Minibinder variants against a RelE/ParE family toxin

Target, a type II toxin-antitoxin system RelE/ParE family toxin from Actinomycetes: MRLVRRFHSEAELEFEAAVDWYDVQQPGLGDDFLQSVEEALEFVLEWPSIAPVVSGWDQEPEVRTQSVARFPYQVHFFLINHELIIVAIAHHRRRPNYWKGRV

Starting binder, 82 residues: QEFIEETIAKLPEPFQEPLREALEKGATTMEEAVEAIAKGSGASVSDPKFRADIEKNAEILFAIAQENSEKEVEKLPEAYQQ

The predicted pose of the binder on its target:
Amino acid sequence: MRLVRRFHSEAELEFEAAVDWYDVQQPGLGDDFLQSVEEALEFVLEWPSIAPVVSGWDQEPEVRTQSVARFPYQVHFFLINHELIIVAIAHHRRRPNYWKGRV
Amino acid sequence: QEFIEETIAKLPEPFQEPLREALEKGATTMEEAVEAIAKGSGASVSDPKFRADIEKNAEILFAIAQENSEKEVEKLPEAYQQ
């Protein structure tokens, strides 16, 4: 069975905010960011078990992380019932595990 | 660099040159690494043996991509780094 991706609502807001922020910095940069995130998501859907567990995360469910190419962001996600839940679109400088309440 | 070359050497031989070439071209993610290895070794990403080899070496591949990402970020326009 193929996984179905779903965004946690706060992760979706983060994603939209980051796209908008990059567009303000430079025209077209938000589209570049969006494309890089989408490519990361396509990869994790194809390879859901090879991304490492977030450093220091020792709780269930396992939350894994995938780098966003060219931007200082990680996609954090977990798997449940054939769904891949995107829990965060996290800037590298955010506090570790600030998304903990979304799991 | 020395870390990347030492770490590449831990991978199956067919993975090594394709990955080295991709890193020289600026690859920074697991996605880019896996795609380059598949292309350079002639394997299909749907081949069960290839998938098992990638999964077995995932931590090494991640470490290499992460290290190269730190180097490549310094080369990107400042707008991308914010």

In the starting complex, binder helices 3 and 4 cover a hydrophobic patch formed by target F43, W47, I50 and P52, with the acidic E39 and E46 alongside. The binder's C-terminal tail reaches a second patch around target W21, L29, R70 and F71. None of these binders has been made or assayed, so every structure and outcome is a prediction. Each variant is built on the baseline, the best design so far, and compared with it.

Think of E to F at position 55 as a predicted downgrade to binding. E55, in binder helix 4, rests against target I50. With F55 the binder cannot be placed reliably, so there are no new contacts to read. The rigid ring may fit poorly where a flexible, polar side chain sat.

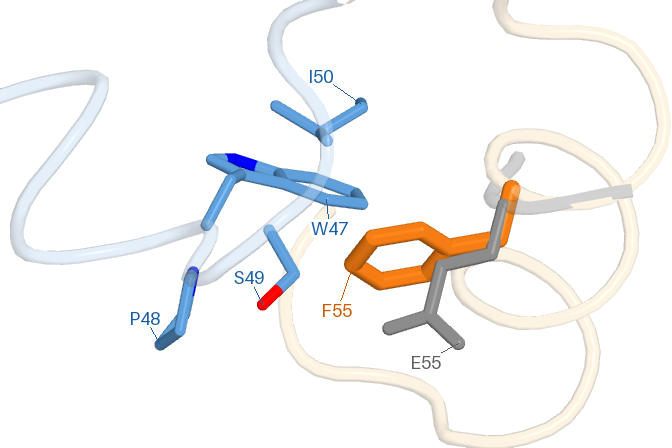
E to F at position 55, with the old side chain gray, the new one orange, and target W47, P48, S49 and I50 blue. The close-ups each come from a single predicted structure, whose polar contacts are dashed; some don't hold up in repeat predictions, and the text doesn't count them.

Predicted engagement of the target intensifies with S to R at position 69. S69, in helix 4, makes no lasting contact. R69 lies against target S67 and hydrogen bonds to the backbone of V68 and F71, probably because arginine is long enough to bring its donors to carbonyls that serine cannot reach. This variant becomes the baseline.

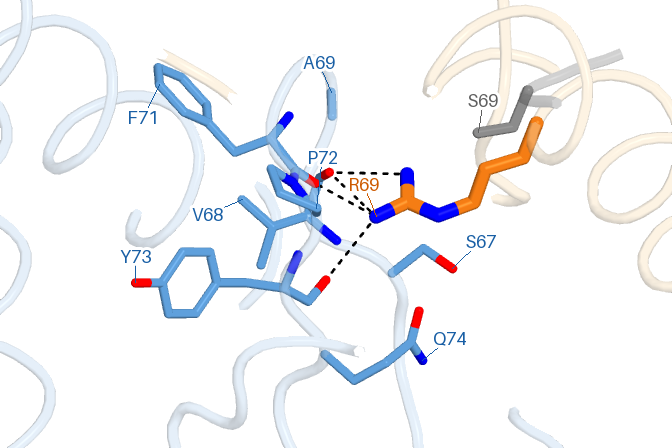
S to R at position 69, with target S67, V68, F71 and Y73.

What I to A at position 54 does to modelled binding is weaken it greatly. I54, in helix 4, sits against target W47, and the alanine variant has no dependable bound structure. Shortening the side chain likely removes hydrophobic cover from the indole ring.

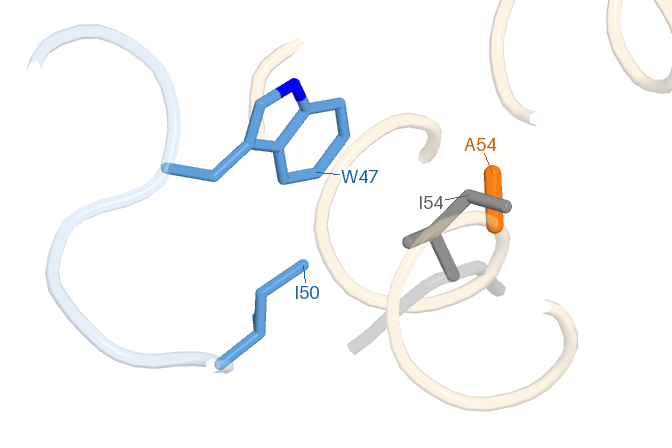
I to A at position 54, overlaid on the baseline pose, with target W47 and I50.

The predicted outcome of V to A at position 34 with E to K at position 55 is a strongly destabilized complex. In the baseline, V34 in helix 3 touches target F43 and W47, while E55 touches I50. The variant's placement is uncertain. Lost packing, reversed charge or both could be responsible.

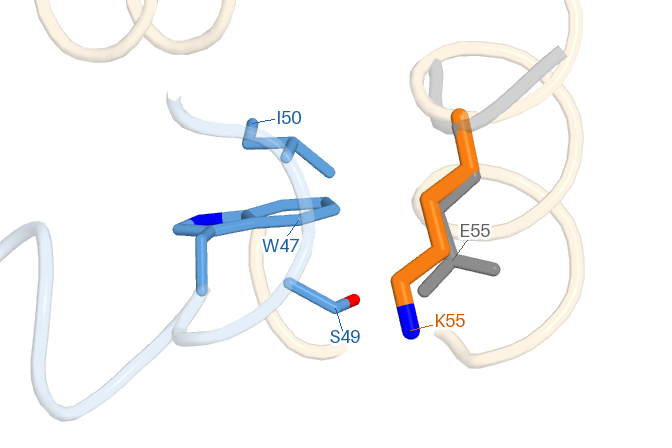
E to K at position 55, overlaid on the baseline pose, with target W47, S49 and I50.

Against the baseline, M to F at position 30 sharply lowers computed affinity. M30, in helix 3, fits against target F43 and I50, and with F30 the model settles on no trustworthy arrangement. Both side chains are hydrophobic, which suggests that shape matters here: methionine can bend where a ring cannot.

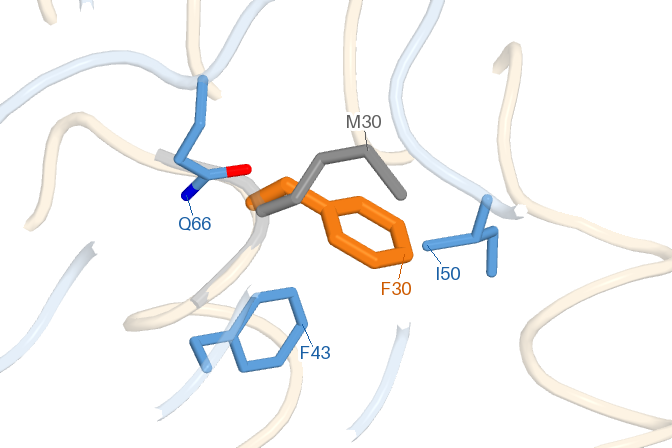
M to F at position 30, with target F43, I50 and Q66.

For R to I at position 51, the model expects binding to fall steeply. R51, in helix 4, forms a salt bridge with target E46, hydrogen bonds to its backbone and leans on W47. The variant cannot be positioned with confidence. An isoleucine side chain can make neither polar contact, a plausible reason for the loss.

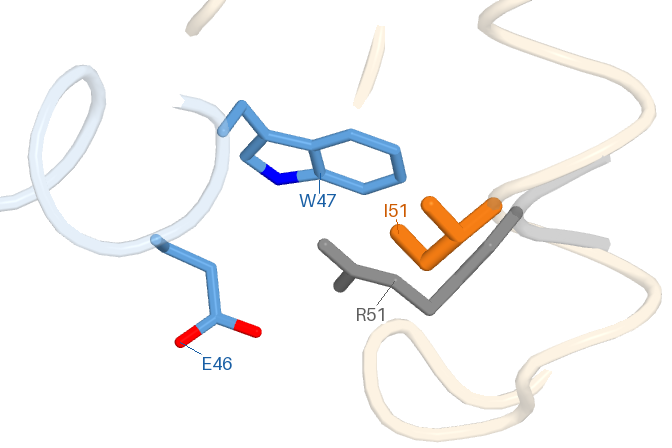
R to I at position 51, overlaid on the baseline pose, with target E46 and W47.

Think of V to L at position 73 as a large upgrade to predicted binding. V73, late in helix 4, has no consistent contact with the target, whereas L73 meets target P72. One extra carbon appears to close the gap to the nonpolar proline ring. L73 joins R69 in the baseline.

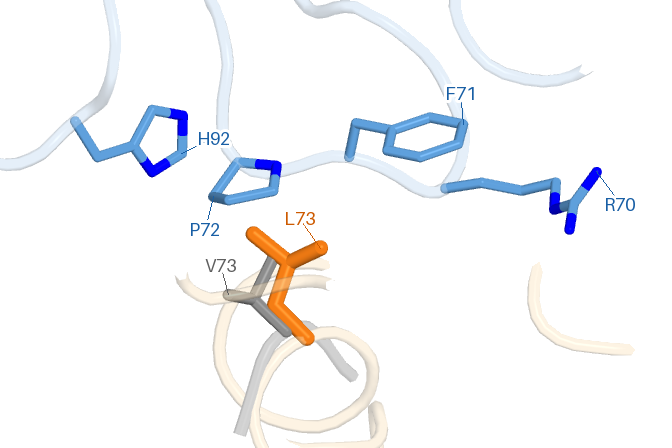
V to L at position 73, with target R70, F71, P72 and H92.

Modelled engagement of the target wanes markedly with E to R at position 32. E32, in helix 3, only grazes target A69, while R32 forms a salt bridge with target E39. That pairing looks favorable, so the contacts do not explain the result. The baseline keeps E32.

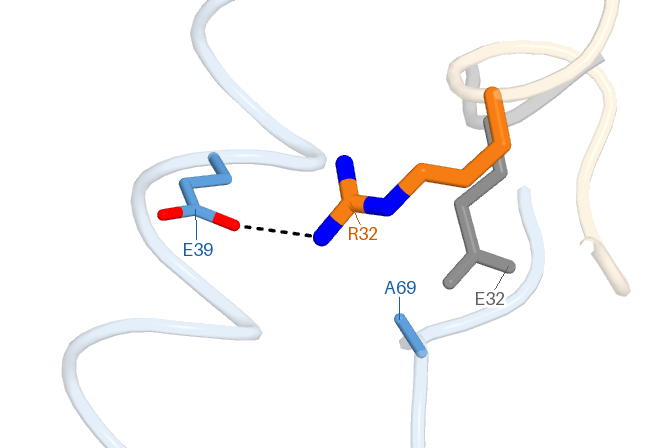
E to R at position 32, with target E39 and A69.

What Y to F at position 80 does to predicted binding is leave it about as is. Both tail residues contact target L29 and F71 and make a backbone hydrogen bond to Y22. F80 gives up a hydrogen bond to target R70 but adds packing against Y22 and P72 and a backbone bond to H91. Binder L76 and Q81 also pick up target P72 and R93, respectively. Gains and losses may cancel, and Y80 stays.

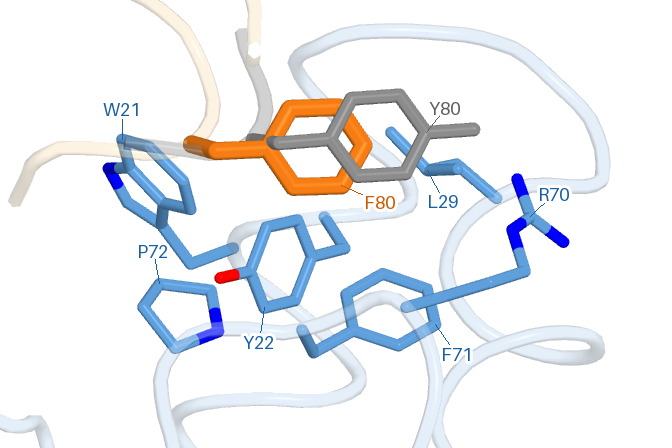
Y to F at position 80, with target Y22, L29, R70, F71 and P72.

The computed outcome of E to S at position 31 with R to I at position 69 is a much less stable complex. S31, in helix 3, still touches target F43 but no longer meets E39. In the baseline, R69 hydrogen bonds to target H92 and the backbone of V68, F71 and Y73, whereas I69 merely brushes S67, Q74 and H92. Binder Y80 also loses its backbone bond to target Y22. Losing the arginine network is the likelier cause, though neither mutation is isolated.

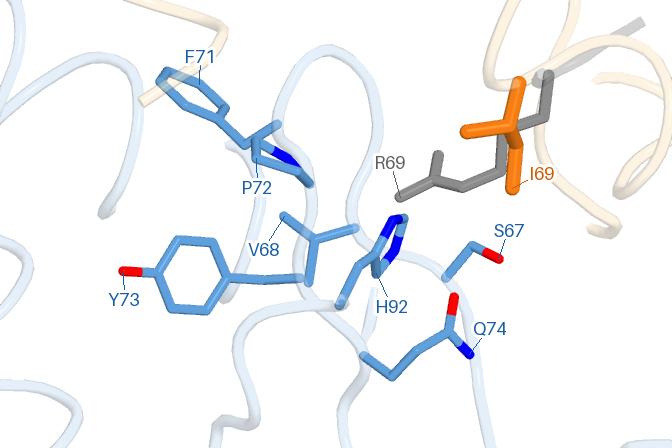
R to I at position 69, with target S67, V68, F71, Y73 and H92.

Relative to the baseline, F to N at position 62 with Q to L at position 66 raises predicted affinity. Both sit in helix 4. N62 keeps the contact with target P52 and adds a hydrogen bond to the backbone of I50. Q66 skims target S67, while L66 has no regular partner on the target. The new bond may help, as may leucine's preference for helices, but the credit cannot be divided. Both mutations carry forward.

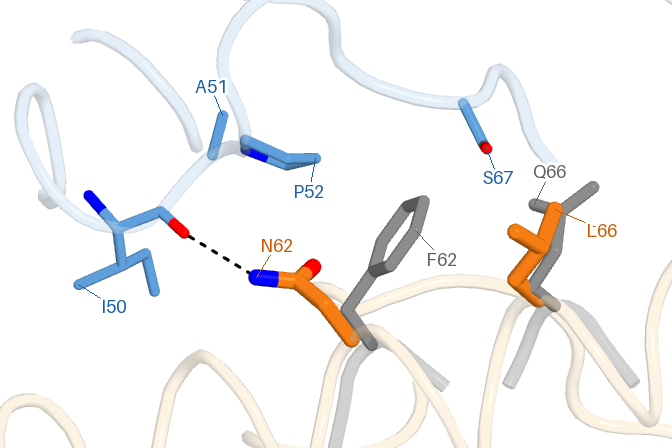
F to N at position 62 and Q to L at position 66, with target I50, A51, P52 and S67.

For E to A at position 31 with L to V at position 73, the model expects binding to fall. A31 keeps touching target F43 and removes a negative charge from beside E39, while V73 loses target P72. Given the earlier gain from leucine alone, its reversal probably accounts for the drop. Neither mutation is kept.

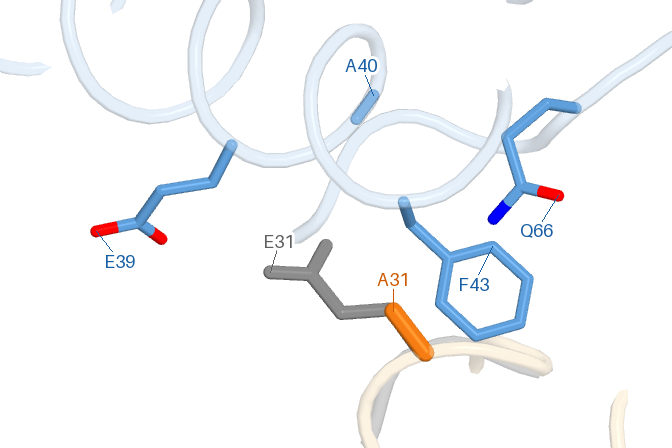
E to A at position 31, with target E39, A40, F43 and Q66.

Think of A to Q at position 79 as a neutral mutation for predicted binding. A79, in the tail, lightly touches target W21, Y22, Q26 and L29. Q79 hydrogen bonds to Q26, and further bonds appear from binder R69 to target S67 and from the backbone of binder Y80 to target H91. Such bonds may do little more than replace bonds to water. A79 remains.

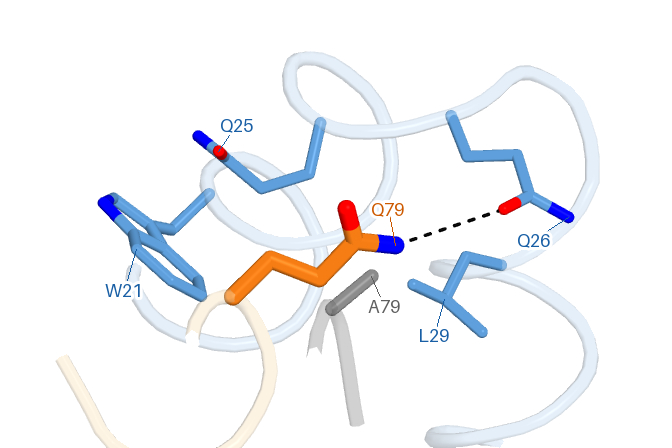
A to Q at position 79, with target W21, Q25, Q26 and L29.

Computed engagement of the target persists essentially unchanged with V to S at position 45. V45, in the loop before helix 4, makes only glancing contact with target W47, and S45 hydrogen bonds to target E46. Binder Q82 also gains contacts with target Y22 and Y73. These additions seem to be worth little by themselves, and the baseline stands.

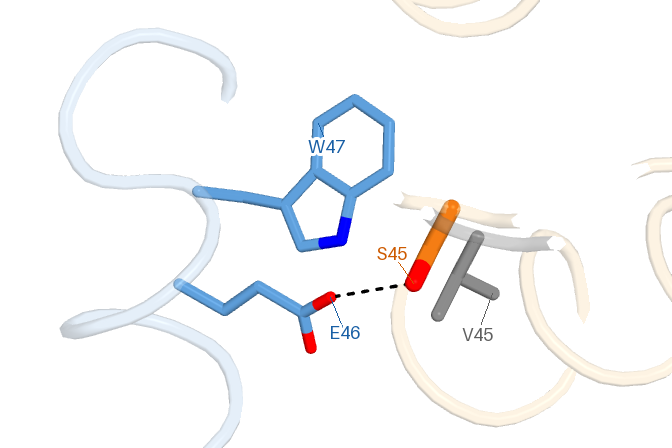
V to S at position 45, with target E46 and W47.

What E to H at position 31 does to expected binding is leave it roughly level. H31 lies against target E39 and F43 as E31 does, without the like charge, and binder Q82 gains contacts with target Y73 and H91. Repulsion from E39 therefore seems a minor cost. E31 stays.

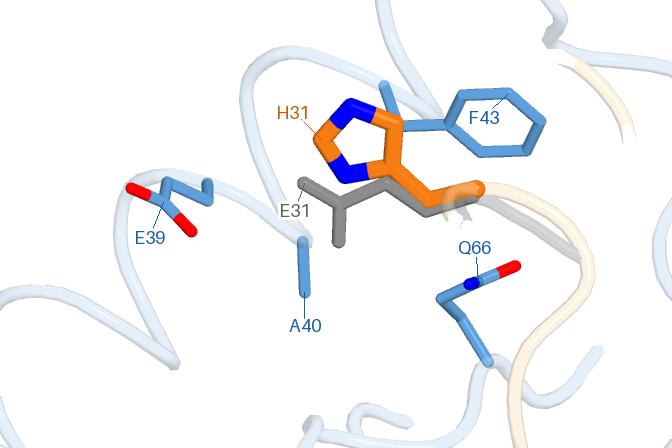
E to H at position 31, with target E39, A40, F43 and Q66.

The modelled outcome of Q to L at position 82 is a complex of about the same stability. Either terminal residue rests on target W21 and bonds through its backbone to H91, although L82 loses a backbone bond to Y22. The surviving contacts apparently do not need the side-chain amide. Q82 is retained.

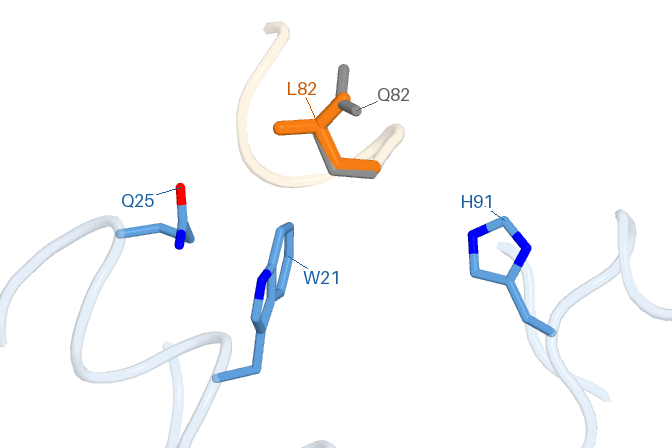
Q to L at position 82, with target W21, Q25 and H91.

Compared with the baseline, R to Q at position 51 with Y to F at position 80 greatly lowers predicted affinity. Q51 still touches target W47 but loses both the salt bridge and the backbone bond to E46. F80 trades a hydrogen bond to target D32 for a backbone bond to H91 and packing against P72, which binder L76 now also reaches. Since F80 alone is neutral on an earlier baseline, position 51 is the likely cause. Neither mutation carries forward.

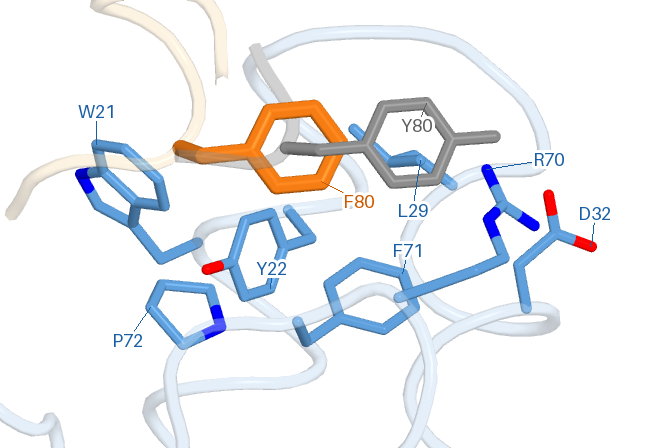
Y to F at position 80, with target Y22, L29, D32, F71 and P72.

For Q to S at position 1 with V to S at position 45, the model expects binding to rise. Neither Q1 nor S1 has a lasting target contact, and S45 again swaps a light touch on target W47 for a hydrogen bond to E46. Binder R69 gains a bond to target H92, while binder R51 loses its salt bridge to E46 and Y80 its backbone bond to target Y22. S45 alone is neutral on this baseline, so S1 seems to contribute, alone or in combination, in a way the contacts do not explain. Both mutations are kept.

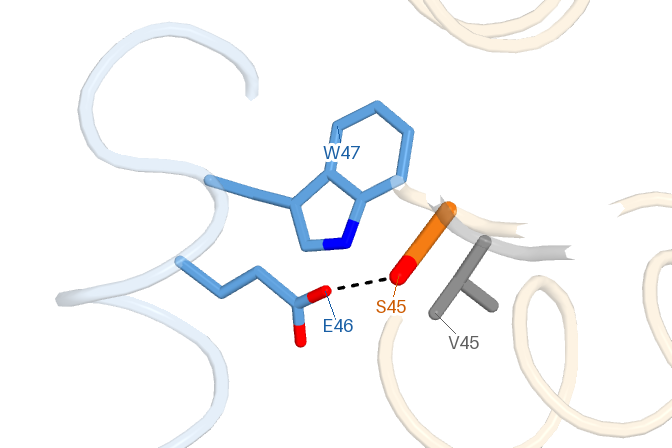
V to S at position 45, beside target E46 and W47.

That variant is the best overall, with predicted binding far better than the start and a confidently modelled interface. It carries S1, S45, N62, L66, R69 and L73.

Final binder: SEFIEETIAKLPEPFQEPLREALEKGATTMEEAVEAIAKGSGASSSDPKFRADIEKNAEILNAIALENREKELEKLPEAYQQ

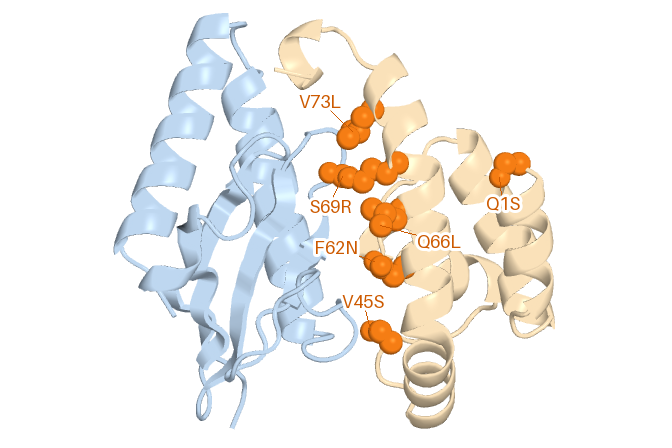
The whole final complex, with the target pale blue, the binder pale orange, and side chains that differ from the start as orange spheres.

The predictions favor a binder that covers target F43, W47 and I50 with well-fitted nonpolar side chains: flexible M30, branched I54 and probably V34. Beside that patch they favor arginine at binder position 51, which retains its hold on target W47 and the E46 backbone in the final design even without the salt bridge. Farther along helix 4 they reward reach, with R69 bonding to the backbone of target V68, F71 and Y73 and to H92, and L73 lying against target R70 and P72. N62 with L66, and S1 with S45, are supported only as pairs.

The tail is more tolerant, accepting Y or F at position 80 against target L29 and F71, A or Q at 79, and Q or L at 82. The predictions disfavor phenylalanine at binder positions 30 and 55, shorter side chains at 54 and 73, arginine at 32, and giving up the arginine at 51 or 69. An added hydrogen bond or salt bridge, or one fewer like-charge pair, is not enough in itself to raise predicted affinity for this target.